# Shaping a minibinder against a protein-tyrosine-phosphatase

The starting design is a 64-residue minibinder that meets its target, a protein-tyrosine-phosphatase from Phycisphaerae, with two helices and the loop between them.

Target: MTAPSARSILFVCMGNICRSPMAEAMFKHQAVLRGVEGEFTVDSAGTGGWHAGSPPDERMQQTARKHGVDMDCRARQVRSSDFREFDLIICMDRENHANLLRAGAPPDRTRLMLDYHPDDRHQEVPDPYYGEHDGFQLVFELLQVGCEGLLDDLLSSDS

Starting binder: QLMPLPENMTEAEMYALLYQAGREIMRRYQALGYGFDDPEASDRENAEARRRFAEIEAAYRRSQ

The predicted pose of the binder on its target:
Amino acid sequence: MTAPSARSILFVCMGNICRSPMAEAMFKHQAVLRGVEGEFTVDSAGTGGWHAGSPPDERMQQTARKHGVDMDCRARQVRSSDFREFDLIICMDRENHANLLRAGAPPDRTRLMLDYHPDDRHQEVPDPYYGEHDGFQLVFELLQVGCEGLLDDLLSSDS
Amino acid sequence: QLMPLPENMTEAEMYALLYQAGREIMRRYQALGYGFDDPEASDRENAEARRRFAEIEAAYRRSQ
């Protein structure tokens, strides 16, 4: 085993109260189930900082709790040091991606969450903040599959 | 431009306005060349965003 796998992952959306904290919690949850939770540093952040210090959106938390996943992070804004400190930066949609690249994020390590989803009909994680009644469940399901694919990819690199 | 908020704002309209405001702030960051490396600029812009969001939320509560 000669090539190091990515060990630090930052999930990014706009507000860091719905999509990216759900991805953080989902990845951690799946890593626990596979017995590899100690191998990864996982965090999330928002391109906007206006929710800094807040817990995840209660509607997103309710959806996660229904499936046995706890969201215990606090919102923060992306910092330029994140671009050097994280092996992978995983954003939720193309607008997140464009904002990060313009701010100096490394193009070769800044990726879309659903690049790891096997169904290519799903390319972006939609922002559920608009309040469509099942938008939070859709986000949960997309991230469940996307995070499984990411974790599979990272662990196969260890072989 | 000072556009008045809807008098009978629905919850869906409130969330749409909050999202639009966030996107407008992100476009402003890009126009200013903001790279997440200036804490004072970040604090200023985030405080302005919070004021705008509070304004939208208060209008929603008043319309209920």
């Amino acid at each position: 085993m000669t090539a190091p796998s990515a060990r630090s992952i930052l999930f990014v959306c706009m507000g860091n109260i719905c999509r990216s904290p759900m991805a953080e919690a989902m990845f951690k949850h799946q890593a626990v189930l596979r017995g590899v939770e100690g191998e990864f540093t996982v965090d999330s952040a928002g391109t906007g900082g206006w929710h800094a210090g807040s817990p995840p959106d209660e509607r997103m938390q309710q959806t996660a709790r229904k499936h046995g996943v706890d969201m215990d992070c606090r919102a923060r804004q992306v910092r330029s040091s994140d671009f050097r400190e994280f092996d992978l930066i995983i954003c939720m949609d193309r607008e997140n991606h464009a904002n990060l690249l313009r701010a100096g994020a490394p193009p070769d390590r800044t990726r879309l969450m659903l690049d790891y989803h096997p169904d290519d009909r799903h390319q972006e994680v939609p922002d559920p903040y608009y309040g469509e009644h099942d938008g939070f469940q859709l986000v949960f399901e997309l991230l469940q599959v996307g995070c499984e694919g990411l974790l599979d990819d990272l662990l196969s690199s260890d072989s | 431009q000072l556009m008045p908020l809807p008098e009978n704002m629905t919850e869906a309209e409130m969330y749409a306005l909050l999202y639009q405001a966030g996107r407008e702030i992100m476009r402003r960051y890009q126009a200013l060349g903001y790279g997440f490396d200036d804490p004072e600029a970040s604090d200023r812009e985030n405080a302005e965003a919070r004021r705008r969001f509070a304004e939208i939320e208060a209008a929603y509560r008043r319309s209920q």

Helix 1 runs past the target's Tyr129, Tyr130 and Met14, and both helices enclose its Trp50. The binder's loop sets Phe36 among target Thr47, Gln77, Val78, Arg79, Phe83 and Ala103. All structures and outcomes here are computed, not measured. Every substitution is in the binder, and each trial builds on, and is compared with, the best design so far.

## Trial 1

Leu18 touches target Tyr129; Tyr19, target Met14, Asp127 and Tyr130; Arg50, target Gly49 and Trp50. Tyr34 is peripheral. How does binding shift with Leu18Thr + Tyr19Gln + Tyr34Ile + Arg50Phe?

Prediction: Sharply downward, with no reliable pose. Lost hydrophobic packing may contribute.

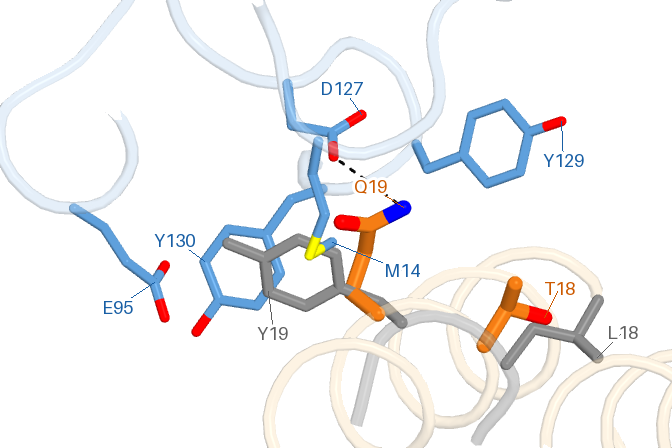
Tyr19Gln and Leu18Thr near target Met14, Tyr129 and Tyr130, with old side chains gray, new ones orange and target residues blue. Dashes in these pictures mark polar contacts in a single prediction; the description keeps to bonds found in a majority of the models.

## Trial 2

Asn46 hydrogen-bonds to the target's Gln77 and Gly49 backbone. True or false: Asn46Tyr binds less tightly.

Prediction: True, by far. No convincing pose emerges; a bulky ring probably cannot fit where the small amide does.

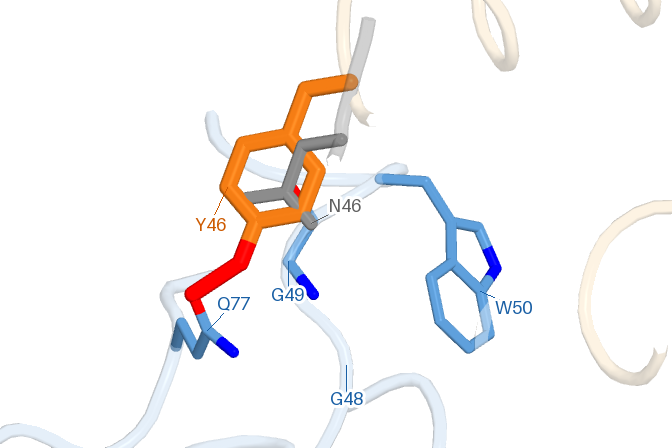
Asn46Tyr beside target Gly49, Trp50 and Gln77.

## Trial 3

Ala12, in helix 1, has no lasting target contact. Would Ala12Arg strengthen binding?

Prediction: No, it stays about the same. Arginine forms a salt bridge with target Glu132, but water may compete at this edge. The starting design remains in place.

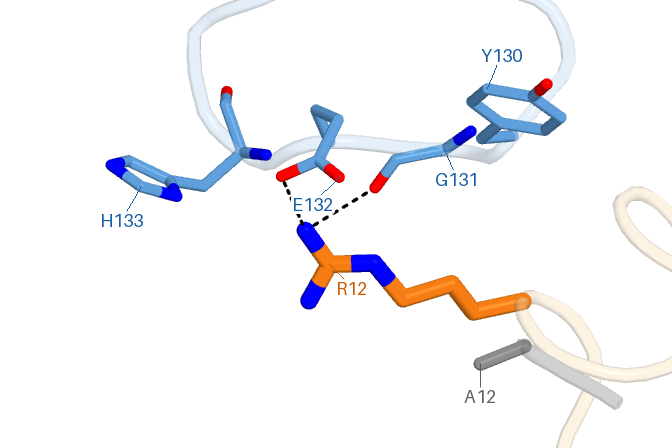
Ala12Arg near target Tyr130 and Glu132.

## Trial 4

Tyr19 and Asn46 sit as before, while Ile25 and Phe53 flank target Trp50. Which way does Tyr19Trp + Ile25Met + Asn46Asp + Phe53Val move binding?

Prediction: Far downward. The pose is uncertain, and no single substitution can be blamed.

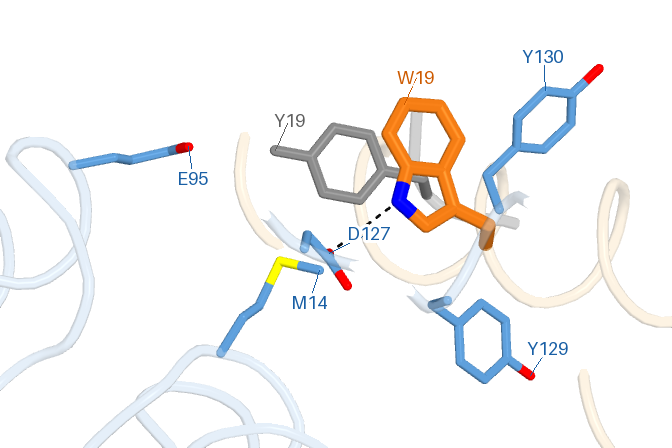
Tyr19Trp among target Met14, Asp127 and Tyr130.

## Trial 5

Phe36 fills the target pocket between Thr47 and Phe83, and its backbone hydrogen-bonds to target Ser80. True or false: Phe36Tyr loosens binding.

Prediction: False; it binds more tightly and is carried forward. The ring keeps its packing and adds a hydrogen bond to the target's Thr47 backbone, which plausibly helps in this design.

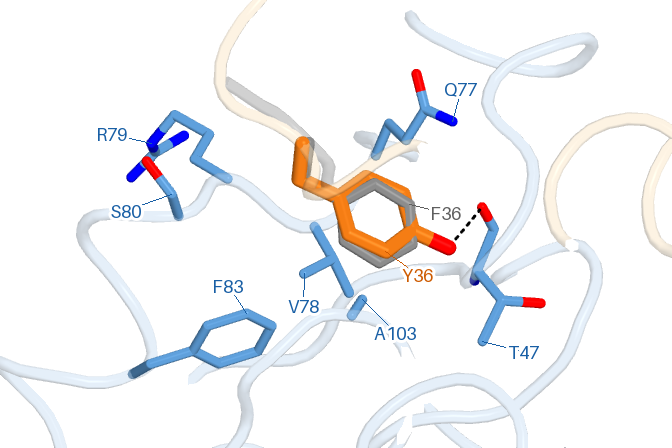
Phe36Tyr amid target Thr47, Gln77 and Phe83.

## Trial 6

Tyr36 now occupies that pocket. If the binder carried Tyr36Glu, would binding strengthen?

Prediction: No, it would weaken greatly. Glutamate hydrogen-bonds to target Ser80 and Ser81 but abandons Thr47, Val78, Phe83 and Ala103. A charged group probably suits this largely nonpolar pocket poorly.

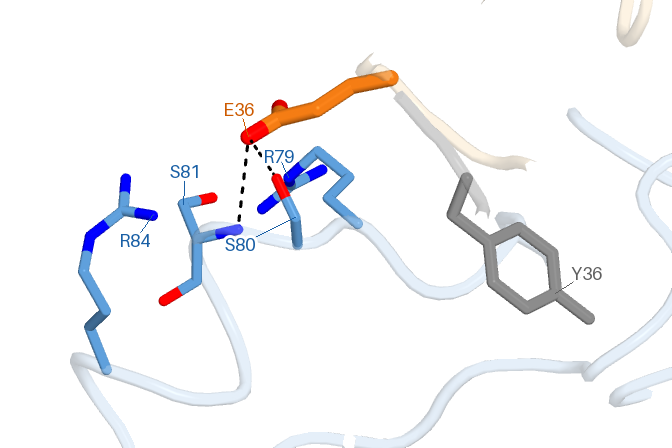
Tyr36Glu near target Arg79, Ser80 and Ser81, with the old binder laid onto the new pose.

## Trial 7

Asp37, in the loop, only grazes target Ser80. Does Asp37Val shift binding?

Prediction: Yes, downward. Valine packs against target Val78, Phe83 and Ala103, while the binder's Tyr36 loses target Thr47 and Gln77. The branched side chain seems to compete with its neighbour for the pocket.

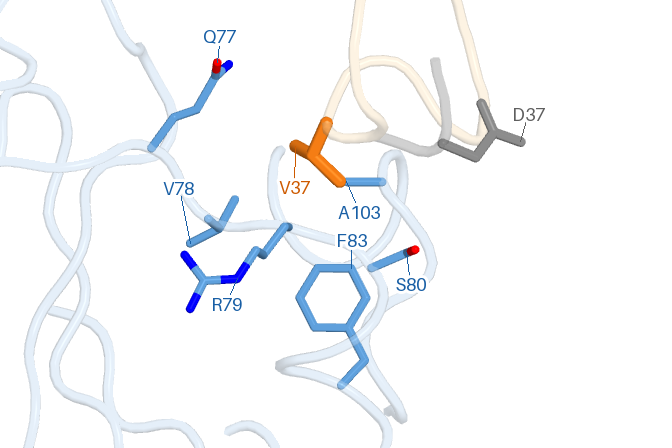
Asp37Val near target Val78, Phe83 and Ala103, with the old binder laid onto the new pose.

## Trial 8

Tyr15 rests on target Arg59, Tyr129 and Tyr130; Arg23 pairs with target Glu95; Gln30 touches target Arg102; Gly35 makes little contact. True or false: Tyr15Arg + Arg23Tyr + Gln30Leu + Gly35Asn binds less tightly.

Prediction: True, much less, with no dependable pose. Placing a positive charge near target Arg59 and removing the salt bridge could both hurt.

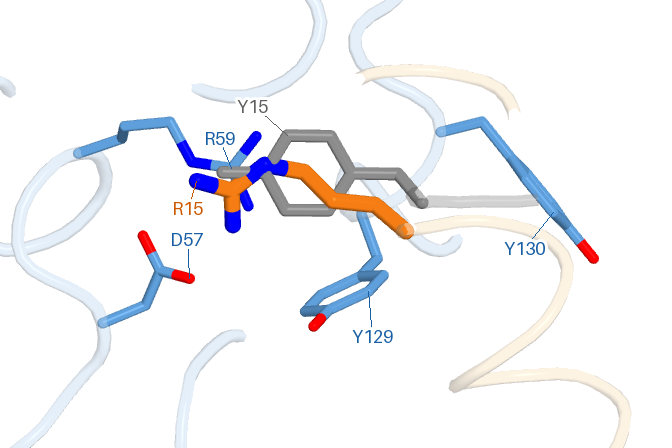
Tyr15Arg near target Arg59, Tyr129 and Tyr130.

## Trial 9

Gly22 grazes target Met14 and Trp50, and Met26 packs against both and Thr47. Tyr36 and Asp37 sit as before. Would Gly22Glu + Met26Leu + Tyr36Phe + Asp37Ala strengthen binding?

Prediction: No, it stays about level, and the set is not kept. Phe36 largely leaves the pocket, while Ala37 reaches target Phe83. Glu22 hydrogen-bonds to target Tyr130 but approaches the like-charged Asp127. Gains and losses may cancel.

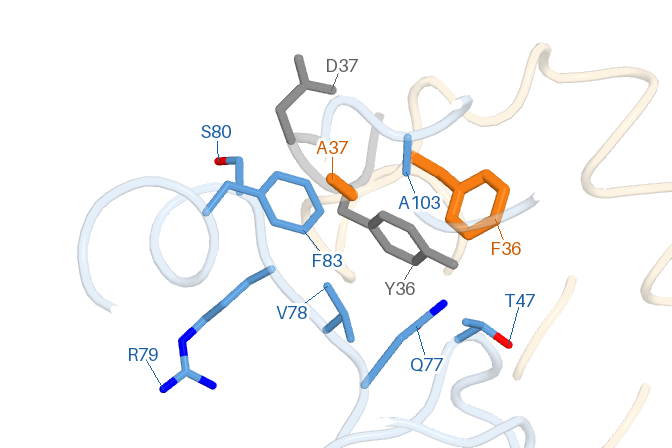
Tyr36Phe and Asp37Ala near target Thr47, Ser80 and Phe83.

## Trial 10

Ala12 still has no steady partner. With Tyr36 present, how does Ala12Arg shift binding?

Prediction: It doesn't appreciably shift, and alanine stays. The salt bridge to target Glu132 returns, again apparently worth little.

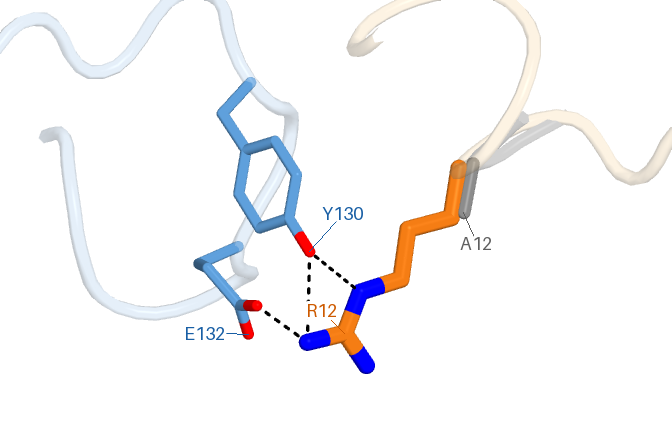
Ala12Arg beside target Tyr130 and Glu132.

## Trial 11

Ala12 is free, Ala16 grazes target Tyr130, Gln30 touches target Arg102, and Phe53 lies against target Trp50. True or false: Ala12Arg + Ala16Arg + Gln30Ile + Phe53Met binds less tightly.

Prediction: False; it binds more tightly, and all four substitutions are carried forward. Arg16 packs on target Tyr130, Ile30 on target Asn99 and Arg102, and Met53 on target Trp50; Arg12 makes only glancing contact. Broader packing may explain the gain, but no substitution can be credited alone.

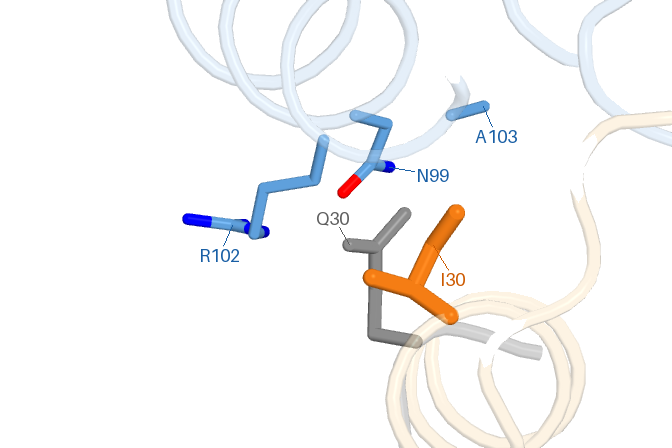
Gln30Ile beside target Asn99, Arg102 and Ala103.

## Trial 12

Asp37 still just brushes target Ser80. Would Asp37Val strengthen this updated binder's hold?

Prediction: No, it would weaken greatly, leaving no reliable pose. Valine may again disturb the loop around the binder's Tyr36.

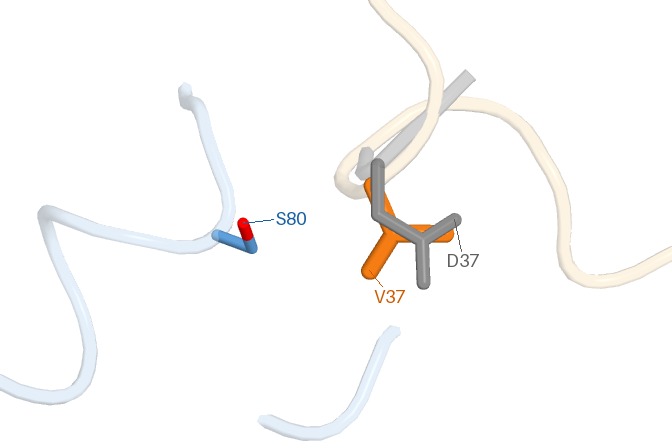
Asp37Val near target Ser80.

## Trial 13

Ile25, Met26 and Met53 surround target Trp50, and Asn46 bonds to target Gly49 and Gln77. What does Ile25Tyr + Met26Lys + Asn46Gln + Met53Gln do to binding?

Prediction: It falls steeply, and the pose is unresolved. More polar side chains probably make a poorer cradle for the tryptophan, though none is tested alone.

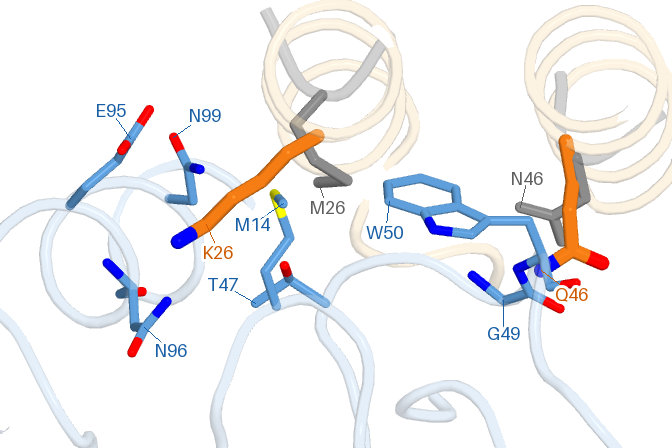
Met26Lys and Asn46Gln near target Met14, Gly49 and Trp50, with the variant laid onto the earlier design's pose.

## Trial 14

Ile30 touches target Asn99 and Arg102, Tyr34 grazes target Ala103, Tyr36 fills its pocket, and Ala49 meets target Trp50. True or false: Ile30Gln + Tyr34Phe + Tyr36Phe + Ala49Phe binds less tightly.

Prediction: True, by a wide margin. Gln30 loses target Arg102, and Phe36 loses its hydrogen bonds. Phe49 touches target Trp50 while the binder's Ile25 and Arg50 let go of it, suggesting crowding.

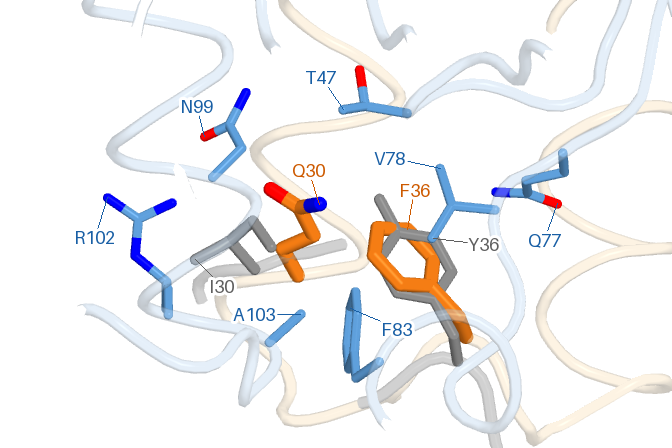
Tyr36Phe and Ile30Gln near target Thr47, Phe83, Asn99 and Arg102.

## Trial 15

Arg16 and Tyr19 touch target Tyr130, Arg23 pairs with target Glu95, and Met26 packs on target Met14 and Trp50. Would Arg16Ile + Tyr19Phe + Arg23Asp + Met26Pro tighten binding?

Prediction: No, it would be far weaker, with no trustworthy pose. Proline may break helix 1, and aspartate may repel target Glu95.

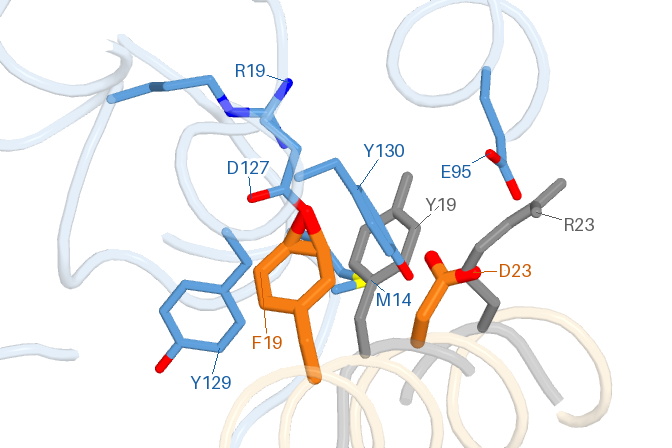
Tyr19Phe and Arg23Asp near target Met14, Glu95 and Asp127.

## Trial 16

Tyr36 packs into its pocket and hydrogen-bonds to the target's Thr47 backbone. How does binding shift with Tyr36Phe alone?

Prediction: Hardly at all, so tyrosine stays. Phenylalanine loses that bond but keeps most of the packing and reaches target Leu100. The ring seems to matter more than the hydroxyl, whose benefit depends on context.

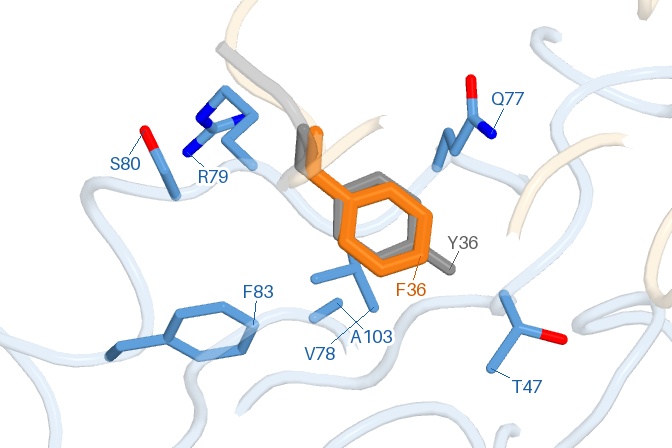
Tyr36Phe among target Thr47, Val78 and Phe83.

## Trial 17

Arg12 skims target Tyr130 and Glu132, Leu18 touches target Tyr129, Ile30 meets target Asn99 and Arg102, and Met53 rests on target Trp50. True or false: Arg12Lys + Leu18Phe + Ile30Ala + Met53Trp binds less tightly.

Prediction: True, far less. Lys12 reaches target Tyr130 and Trp53 adds target His51, but Phe18 and Ala30 lose most contact. The binder's Ile25 also leaves target Trp50. These scattered losses probably outweigh the gains.

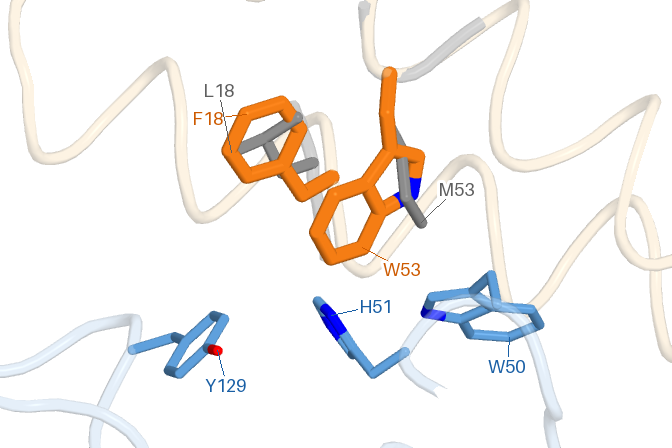
Met53Trp and Leu18Phe near target Trp50, His51 and Tyr129.

## Trial 18

Tyr34, in the loop, only brushes target Ala103. Would Tyr34Glu strengthen binding?

Prediction: No, it would weaken greatly. Glutamate finds no steady partner, and the contacts do not explain so large a drop. Tyrosine may support the loop's shape.

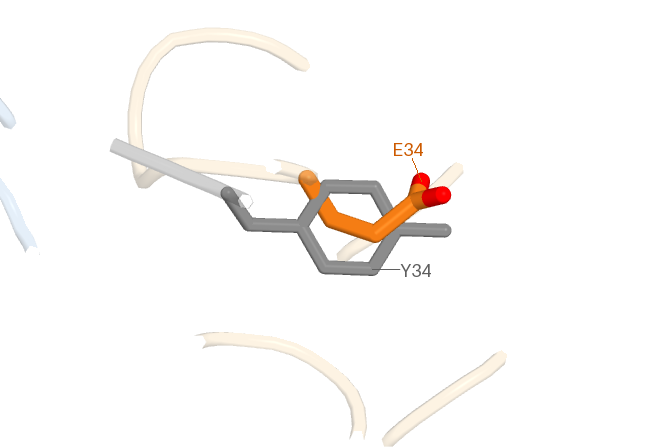
Tyr34Glu, with no target residue close enough to draw.

## Trial 19

Tyr36 spans the target pocket from Thr47 to Phe83. Where does Tyr36Leu take binding?

Prediction: Far downward. Leucine keeps target Val78, Arg79, Phe83 and Ala103 but loses Thr47, Gln77 and the backbone bond to Ser80. Hydrophobicity without a broad, flat ring seems insufficient.

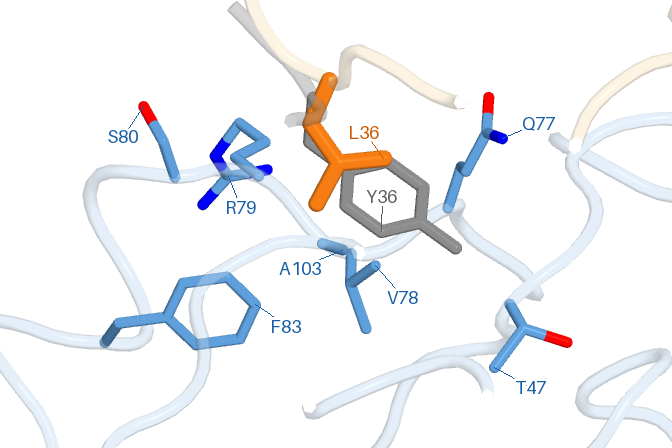
Tyr36Leu among target Thr47, Val78 and Phe83.

## The resulting design

The best design overall carries Ala12Arg + Ala16Arg + Gln30Ile + Phe36Tyr + Phe53Met. It is predicted to bind far better than the start, with a confidently modelled interface.

Final binder: QLMPLPENMTEREMYRLLYQAGREIMRRYIALGYGYDDPEASDRENAEARRRMAEIEAAYRRSQ

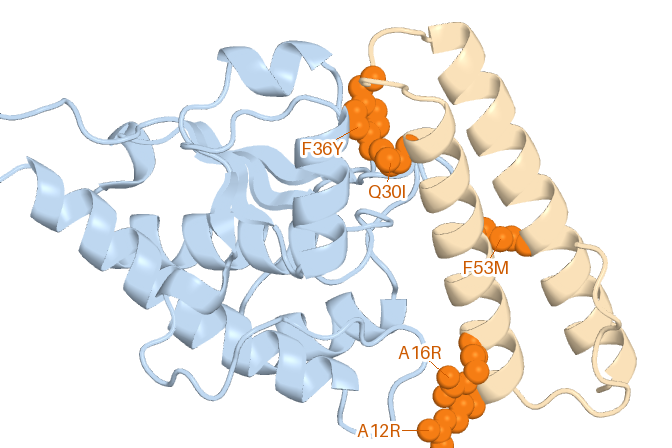
The final complex, with the target pale blue, the binder pale orange and side chains that differ from the start as orange spheres.

## What this target wants

The predictions favor an aromatic ring at binder position 36, tyrosine or phenylalanine, in the target's Thr47 to Phe83 pocket. They also favor the small amide of Asn46 beside target Gly49 and Gln77.

Evidence from combined substitutions is less direct. It supports nonpolar side chains at binder positions 25, 26 and 53 around target Trp50, with a small one at 49. Along helix 1, it supports Tyr15, Arg16, Leu18 and Tyr19 against the target's Tyr129 and Tyr130, Arg23 opposite its Glu95, and Ile30 against its Asn99 and Arg102.

In the binder, the predictions argue against glutamate or leucine at 36, valine at 37, glutamate at 34 and tyrosine at 46. A salt bridge from position 12 alone offers little predicted gain.